Mutating a minibinder against a YbaB/EbfC family protein

The target is a YbaB/EbfC family DNA-binding protein from Micromonospora.

Target sequence: MTFPALDRIEALARNLDGWQRQLADRMAELEQTSAEGVSDSGLVRVTAAADGKIVSTELNARAMRLDSYSLAEEFTAAANRAQEAAAALVRELVGEVIGDPGAGPRRPADHEGR

Starting minibinder: SSFKELYIVLQFLMAAKASGIPLSKEELKELFEEYLKENGPGFSDEEAERAKEMFDEILKALQ

Predicted starting complex, target first:
Amino acid sequence: MTFPALDRIEALARNLDGWQRQLADRMAELEQTSAEGVSDSGLVRVTAAADGKIVSTELNARAMRLDSYSLAEEFTAAANRAQEAAAALVRELVGEVIGDPGAGPRRPADHEGR
Amino acid sequence: SSFKELYIVLQFLMAAKASGIPLSKEELKELFEEYLKENGPGFSDEEAERAKEMFDEILKALQ
């Protein structure tokens, strides 16, 4: 069943001059952006794409002195930080695209006063 | 791997905002699911589910 609101939304999506190009350009920039995470010791650096994919790791030569368990913990910390930083890039894009700089009036939560 | 899902979610939300139509959260979700069927170019079931999850997360964040 087609909704009348959907028809209008689809028409706007196809006819938003400049907005589709700006969104496509911003998405293309995001696809080429990466974020880094570094372990607490600084011995492990992980790079993640904006979608969270791990694209590289870098080990300081001194990392090879860690036992396997410690090195695994260092990788885990660096990877989590890289992915957290990549997620922040996405949240920034969402805020730029959908955020309303002329936000409507704030409504206090004063319902209980009644 | 999530970029096309993000794109269609943002495209829909931008257009819905521009329409000025007062829509409830439930109505937005229903309309997005129909929008995705009509305007999602060959999304797999997994991709469609990711897009719907992403839609819900973004909608919560917008409050």
């Amino acid at each position: 069943m087609t909704f009348p609101a959907l028809d209008r939304i689809e028409a706007l999506a196809r006819n938003l001059d400049g907005w589709q190009r700006q969104l496509a350009d911003r998405m293309a920039e995001l696809e080429q952006t990466s974020a880094e995470g570094v372990s607490d010791s600084g011995l492990v650096r992980v790079t993640a794409a904006a979608d969270g994919k791990i694209v590289s790791t870098e080990l300081n030569a001194r990392a090879m002195r860690l036992d396997s368990y410690s090195l695994a913990e260092e990788f885990t910390a660096a990877a989590n930080r890289a992915q957290e930083a990549a997620a922040a890039l996405v949240r920034e894009l969402v805020g730029e695209v959908i955020g309303d700089p002329g936000a409507g009036p704030r409504r206090p939560a004063d319902h209980e006063g009644r | 791997s999530s970029f096309k899902e993000l794109y269609i979610v943002l495209q829909f939300l931008m257009a819905a905002k521009a329409s000025g139509i007062p829509l409830s959260k439930e109505e937005l979700k229903e309309l997005f699911e129909e929008y995705l069927k009509e305007n999602g170019p060959g999304f797999s079931d997994e991709e469609a589910e990711r897009a719907k999850e992403m839609f819900d997360e973004i909608l919560k964040a917008l409050q």

All structures and effects on binding described here are computed predictions, and none has been tested by experiment.

Q: If we make F3I in the starting binder, do we lose affinity?

A: Yes, predicted affinity falls sharply. The binder's Phe3, near the start of helix 1, sits against the target's Met27, Leu30, Glu31, Ala50 and Asp51. With isoleucine there, no reliable bound arrangement emerges. Isoleucine is also hydrophobic, so the reach and flat shape of the ring probably matter. Phe3 stays.

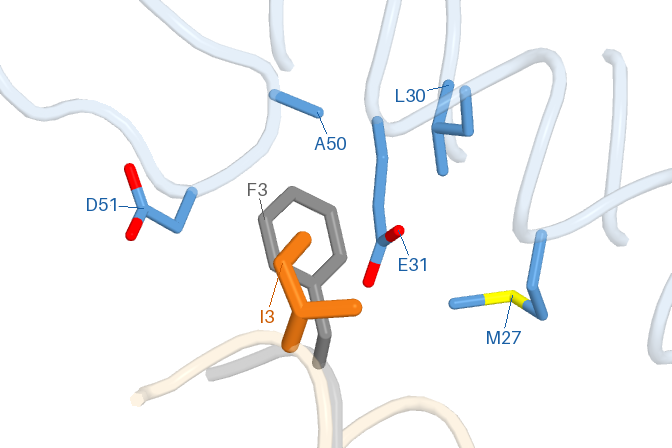
F3I beside target Met27, Leu30, Glu31, Ala50 and Asp51, with the old side chain gray, the new one orange and target residues blue. Each close-up shows one of several predicted models, with close polar atoms joined by dashes; a bond that most other predictions lack is treated as absent in the text.

Q: Would swapping the starting design for the F3N variant improve our hit?

A: No, it is a large predicted setback. Again the binder cannot be placed with confidence. Asparagine is small and polar, and likely a poor substitute for a ring lying against the target's nonpolar Met27 and Leu30. The starting design remains the best so far.

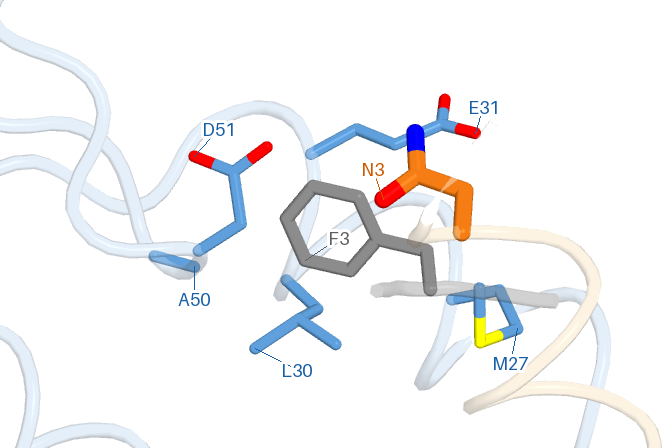
F3N with target Met27, Leu30, Glu31, Ala50 and Asp51.

Q: Where does the variant with L13V, A15V, A16M and A18L land relative to the best design so far?

A: Below it in predicted binding, so these helix 1 mutations are dropped. Val13 adds target Val94 and Val97 to the existing Ile98 contact. Val15 keeps target Ile9 but trades Leu12 and Ala13 for Trp19, Met16 stays on Ile9, and Leu18 reaches target Leu16 and Trp19. However, the binder shifts, separating its Phe3 from target Leu30 and its Leu10 from target Leu93. The added bulk may buy new contacts at the expense of the overall fit.

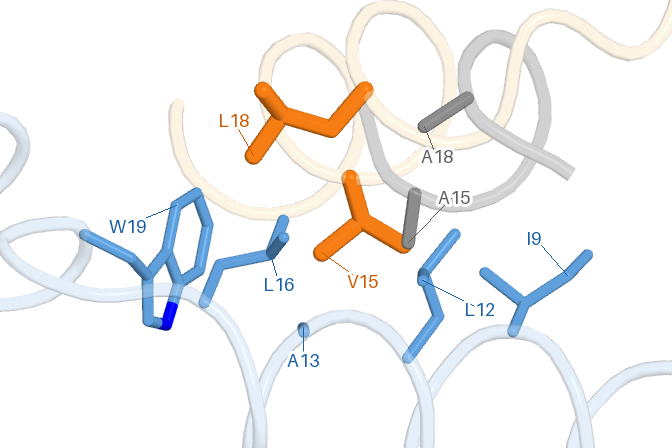
A15V and A18L with target Ile9, Leu12, Ala13, Leu16 and Trp19.

Q: Does L23F reduce the binder's affinity for the target?

A: No, modeled affinity is about the same. The binder's Leu23, in the loop after helix 1, only grazes target Ala5 and Ile9, whereas phenylalanine rests against both. Binder Ser19 gains a backbone hydrogen bond with target Arg8, but binder Ile21 loses target Ala5 and Arg8. These changes may cancel, and leucine is retained.

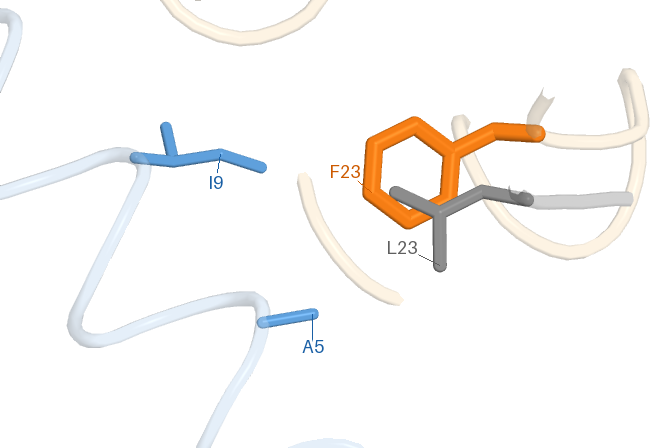
L23F with target Ala5 and Ile9.

Q: If we make L10F, E30V, L31V and L62I, do we lose affinity?

A: Yes, a large loss is predicted, and none is kept. Binder Leu10 normally nestles among target Leu23, Leu93, Val94, Val97 and Ile98. Binder Leu31 meets target Phe3 and Leu6, binder Leu62 meets target Ile98, and binder Glu30 has no stable partner. A ring at position 10 could crowd its site, but this variant gives no dependable complex in which to check that.

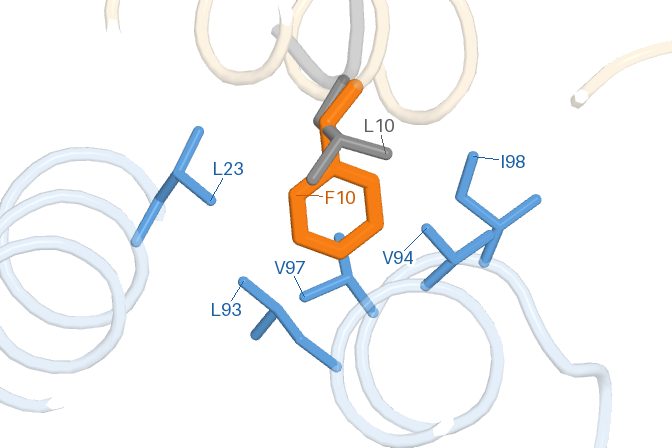
L10F laid onto the earlier design's pose, with target Leu23, Leu93, Val94, Val97 and Ile98.

Q: Would switching to the variant with S1P, F3E, V9A and K17L improve our hit?

A: No, it is a severe setback in predicted binding, and all four are discarded. The binder's placement becomes uncertain. Beforehand, its Ser1 makes a backbone hydrogen bond with target Asp51, its Lys17 bonds to the backbone of target Ile98, and its Val9 makes no lasting contact. A leucine side chain cannot supply the lysine's bond, and glutamate at position 3 may be repelled by target Glu31 and Asp51.

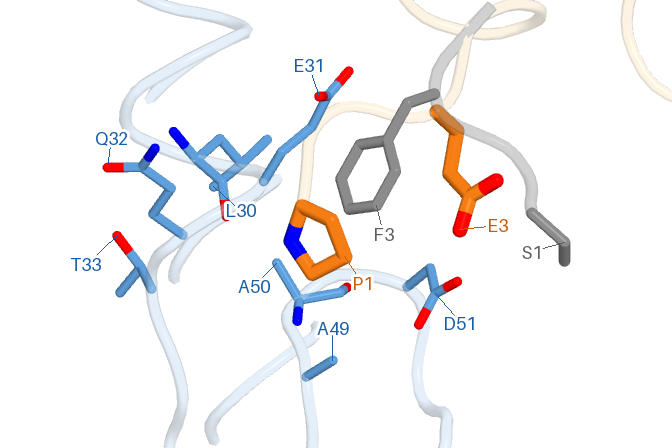
F3E and S1P laid onto the earlier design's pose, with target residues including Leu30, Glu31, Ala50 and Asp51.

Q: Where does the combination of F3K, L6M, L13V and N39K land against the best design so far?

A: Below it in the predictions, and it is set aside. The binder's original Leu6 touches target Met27, its Leu13 touches target Ile98, and its Asn39 hydrogen bonds to target Glu10. Lysines might seem suited to the acidic residues near positions 3 and 39, but the cost of removing the Phe3 ring may outweigh any attraction. The modeled complex is too uncertain to reveal new contacts.

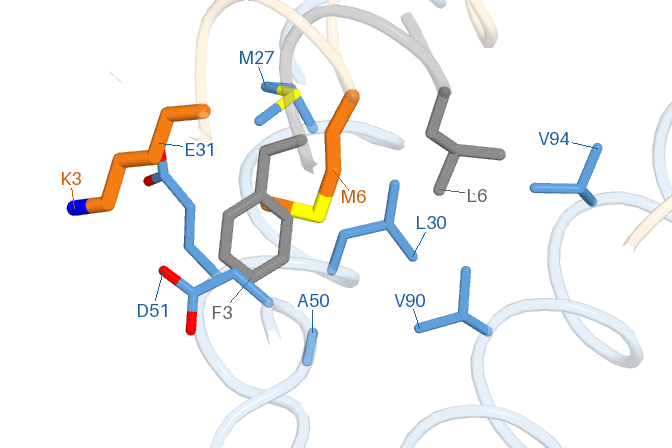
F3K and L6M with target residues including Met27, Leu30, Glu31 and Asp51.

Q: Does S2F reduce the binder's affinity?

A: No, it greatly raises predicted affinity. Ser2, at the start of the binder's helix 1, only brushes target Asp51. Phenylalanine lies against Asp51 and also reaches target Val90, probably burying nonpolar surface that serine leaves uncovered. As the only mutation in this trial, S2F earns the credit and becomes part of the best design so far.

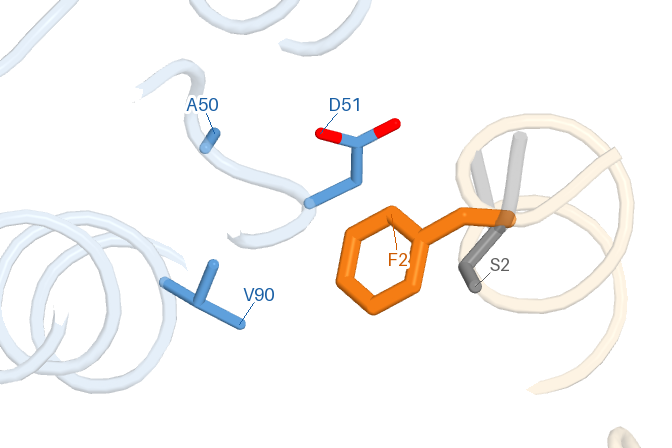
S2F with target Ala50, Asp51 and Val90.

Q: If we add L10S, F12S, A18S and E34K to the S2F design, do we lose affinity?

A: Yes, computed affinity drops steeply. Binder Ser10 holds on to target Leu23 but loses Leu93, Val94 and Val97. Binder Ser12 lets go of target Ile9, and Ser18 merely skims target Leu12 and Leu16. On helix 2, Lys34 exchanges target Phe3 for Leu6 and forms a salt bridge with target Asp7. That bridge apparently cannot make up for the lost hydrophobic packing, and the set is rejected.

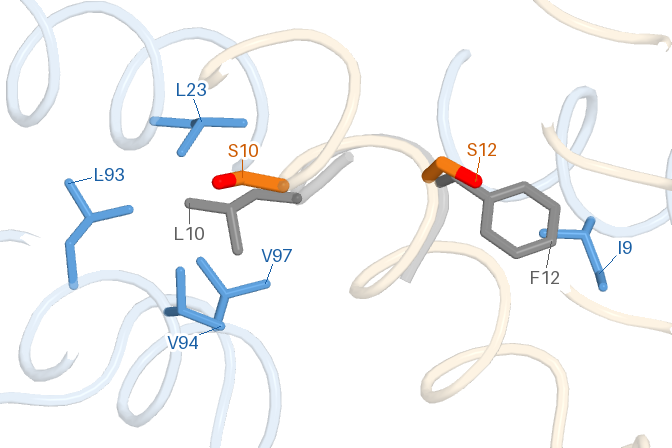
L10S and F12S with target Ile9, Leu23, Leu93, Val94 and Val97.

Q: Would swapping the best design so far for its K17R variant improve our hit?

A: No, it is predicted to be a lateral change. Lys17, late in the binder's helix 1, hydrogen bonds to the backbone of target Ile98, and arginine extends this to Gly99. The extra bond may be worth little because it replaces bonds to water. Lys17 stays.

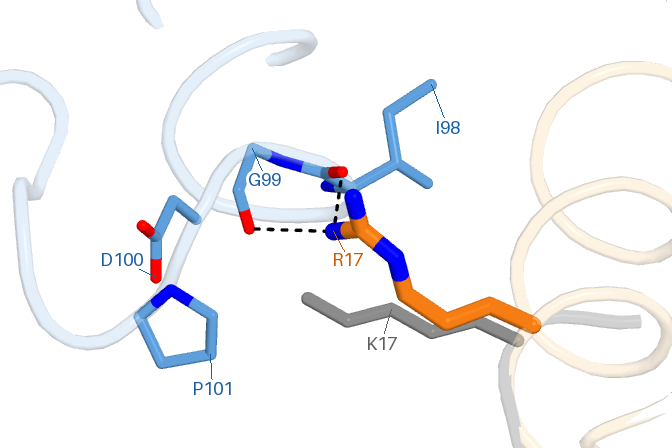
K17R with target Ile98, Gly99, Asp100 and Pro101.

Q: Where does the variant with M14I, A15L, K29R and E38R land relative to the best design so far?

A: Above it in predicted binding, and all four are carried forward alongside S2F. On helix 2, binder Glu38 sits near the like charge of target Glu10, while Arg38 forms salt bridges with target Asp7 and Glu10 and leans on target Leu6. On helix 1, Ile14 keeps methionine's contacts with target Trp19, Leu23 and Val97, and Leu15 trades target Leu12 for Trp19. Arg29 stays clear of the target, and binder Phe12 and Ala16 lose target Ile9. Turning repulsion into attraction is a plausible source of the gain, though this trial does not isolate it.

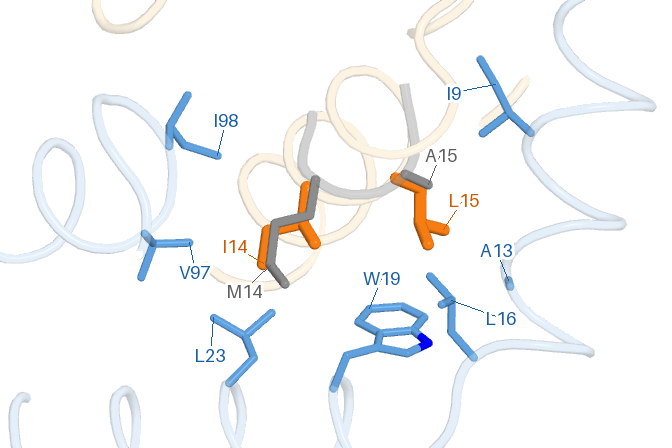
M14I and A15L with target residues including Ile9, Ala13, Trp19, Leu23 and Val97.

Q: Does F3V reduce the affinity of this updated binder?

A: Yes, it reduces modeled affinity, so Phe3 is retained. Valine still touches target Met27 and Glu31 but falls short of Leu30, Ala50 and Asp51. As with isoleucine earlier, a smaller branched side chain seems unable to cover the surface that the ring spans.

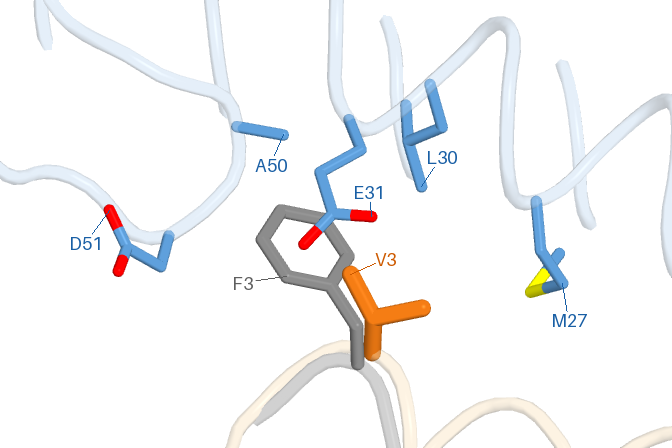
F3V with target Met27, Leu30, Glu31, Ala50 and Asp51.

Q: If we make F3E, L15A, K17L and R38D, do we lose affinity?

A: Yes, the expected loss is large, and nothing is carried forward. No trustworthy complex emerges, so the explanation rests on the old contacts. The binder gives up its Phe3 ring, the leucine that reaches target Trp19 and the lysine that bonds to target Ile98. It also puts negative charges at positions that faced target Glu31, Asp51, Asp7 and Glu10. Any of these could contribute.

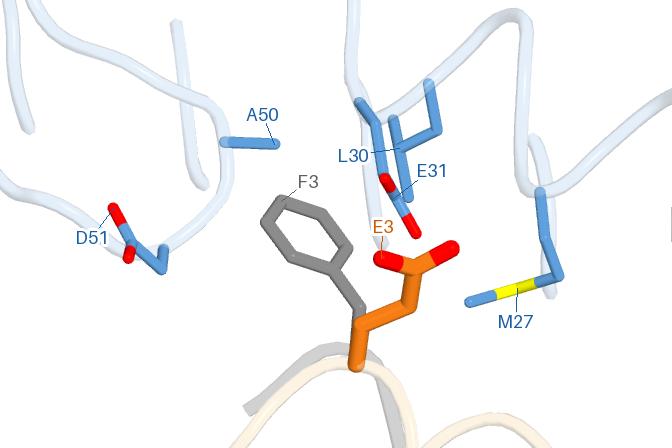
F3E laid onto the earlier design's pose, with target Met27, Leu30, Glu31, Ala50 and Asp51.

Q: Would adopting F2I, Y7E, I21E and L31I improve our hit?

A: No, it is a predicted setback, and the set is dropped. Binder Ile2 keeps target Asp51 but misses Val90. Glu7 still meets target Leu23 and Met27, now bringing a charge to nonpolar partners. In the loop, Glu21 replaces packing against target Ala5 and Arg8 with a salt bridge to Arg8, while Ile31 moves from target Phe3 to Leu6. Losing the aromatic rings may be the main cost, but the effects cannot be separated.

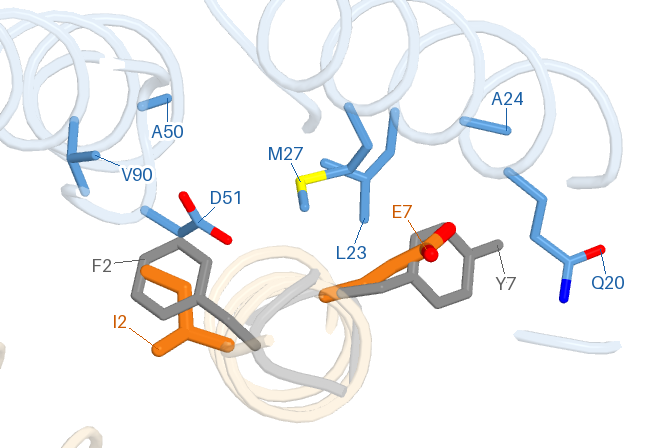
Y7E and F2I with target residues including Leu23, Met27, Asp51 and Val90.

Q: Where does the R38Y variant land relative to the best design so far?

A: Below it in computed affinity. Tyrosine makes only glancing contact with target Glu10, losing arginine's salt bridges to Asp7 and Glu10 and its packing against target Leu6. This single mutation supports the idea that a long, positive side chain suits the acidic patch. Arg38 stays.

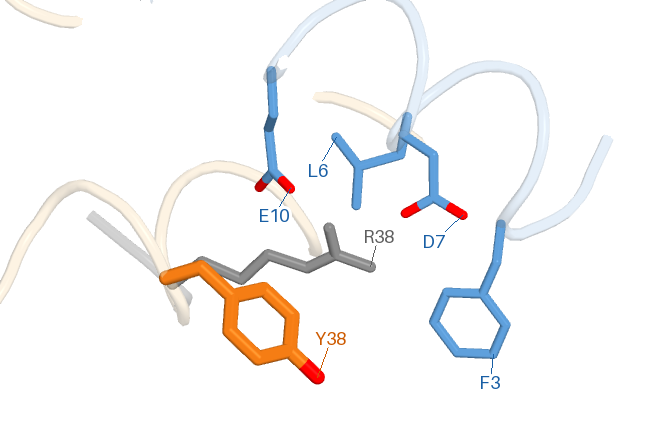
R38Y with target Phe3, Leu6, Asp7 and Glu10.

Q: Does Y7W reduce the binder's affinity for the target?

A: No, it leaves predicted affinity about as it is. At this helix 1 position, tyrosine and tryptophan both lie against target Leu23 and Met27. The larger ring finds no new partner, which may explain the tie, and Tyr7 is kept.

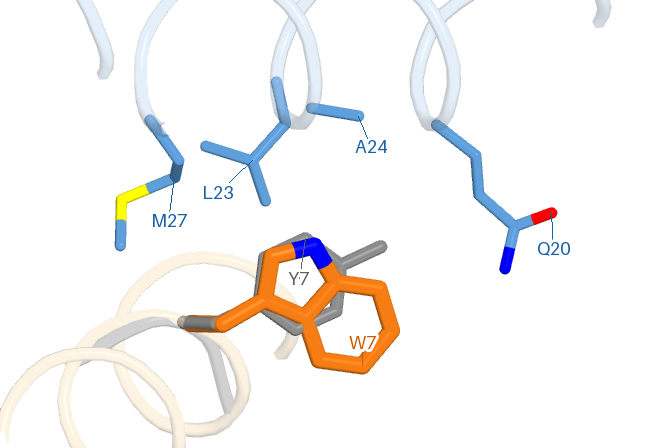
Y7W with target Gln20, Leu23, Ala24 and Met27.

Q: If we make L6V, L10I, Q11I and K17Y, do we lose affinity?

A: Yes, predicted affinity falls a long way, and the mutations are rejected. In the unmutated helix 1, Leu6 meets target Met27, Leu10 meets target Leu23, Leu93, Val94 and Ile98, Gln11 meets target Trp19 and Leu23, and Lys17 engages target Ile98 and Pro101. Valine and isoleucine branch close to the backbone, which could alter this fit and weaken the helix. The variant has no convincing bound structure, so the cause remains open.

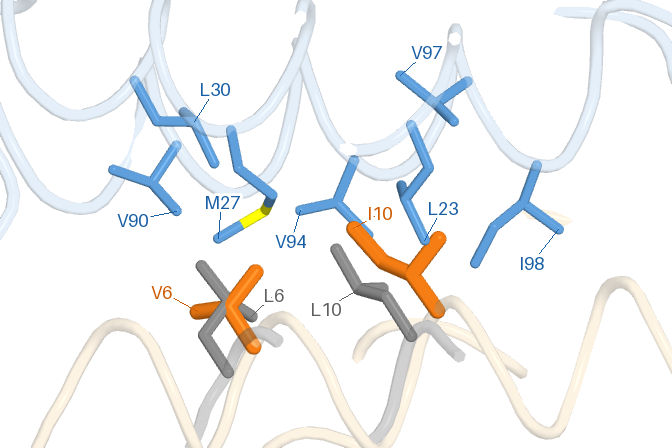
L10I and L6V with target residues including Leu23, Met27, Val94 and Ile98.

The best design overall carries S2F, M14I, A15L, K29R and E38R. It has a confidently modeled interface and is predicted to bind far better than the starting design.

Final sequence: SFFKELYIVLQFLILAKASGIPLSKEELRELFEEYLKRNGPGFSDEEAERAKEMFDEILKALQ

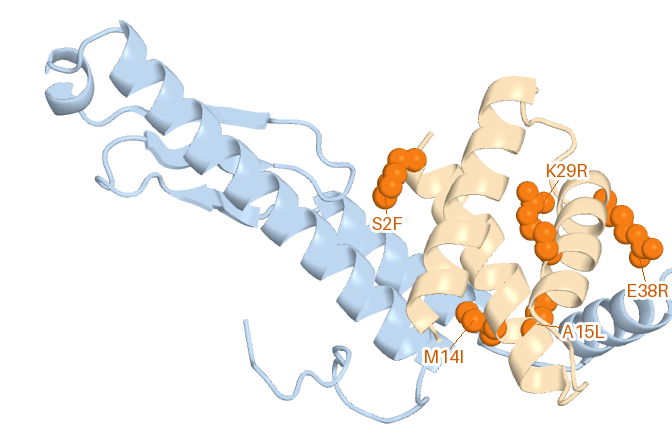
The final complex, with the target pale blue, the binder pale orange and side chains that differ from the start as orange spheres.

The predictions favor a binder whose helix 1 offers this target a well-fitted hydrophobic face. The clearest preferences are phenylalanine at position 2, reaching target Val90, and phenylalanine at position 3, spanning target Met27, Leu30 and Ala50. Position 7 accepts tyrosine or tryptophan. Binder Leu10, Ile14 and Leu15 continue the face, although the evidence for them comes only from combined mutations. For polar contacts, the predictions favor arginine at position 38, opposite target Asp7 and Glu10, and accept lysine or arginine at position 17, beside the backbone of target Ile98.

They argue against smaller or polar replacements for binder Phe3 and against tyrosine at position 38. With less certainty, they also discourage replacing Leu10, placing acidic side chains at positions 7 or 38, and enlarging positions 15, 16 and 18 together.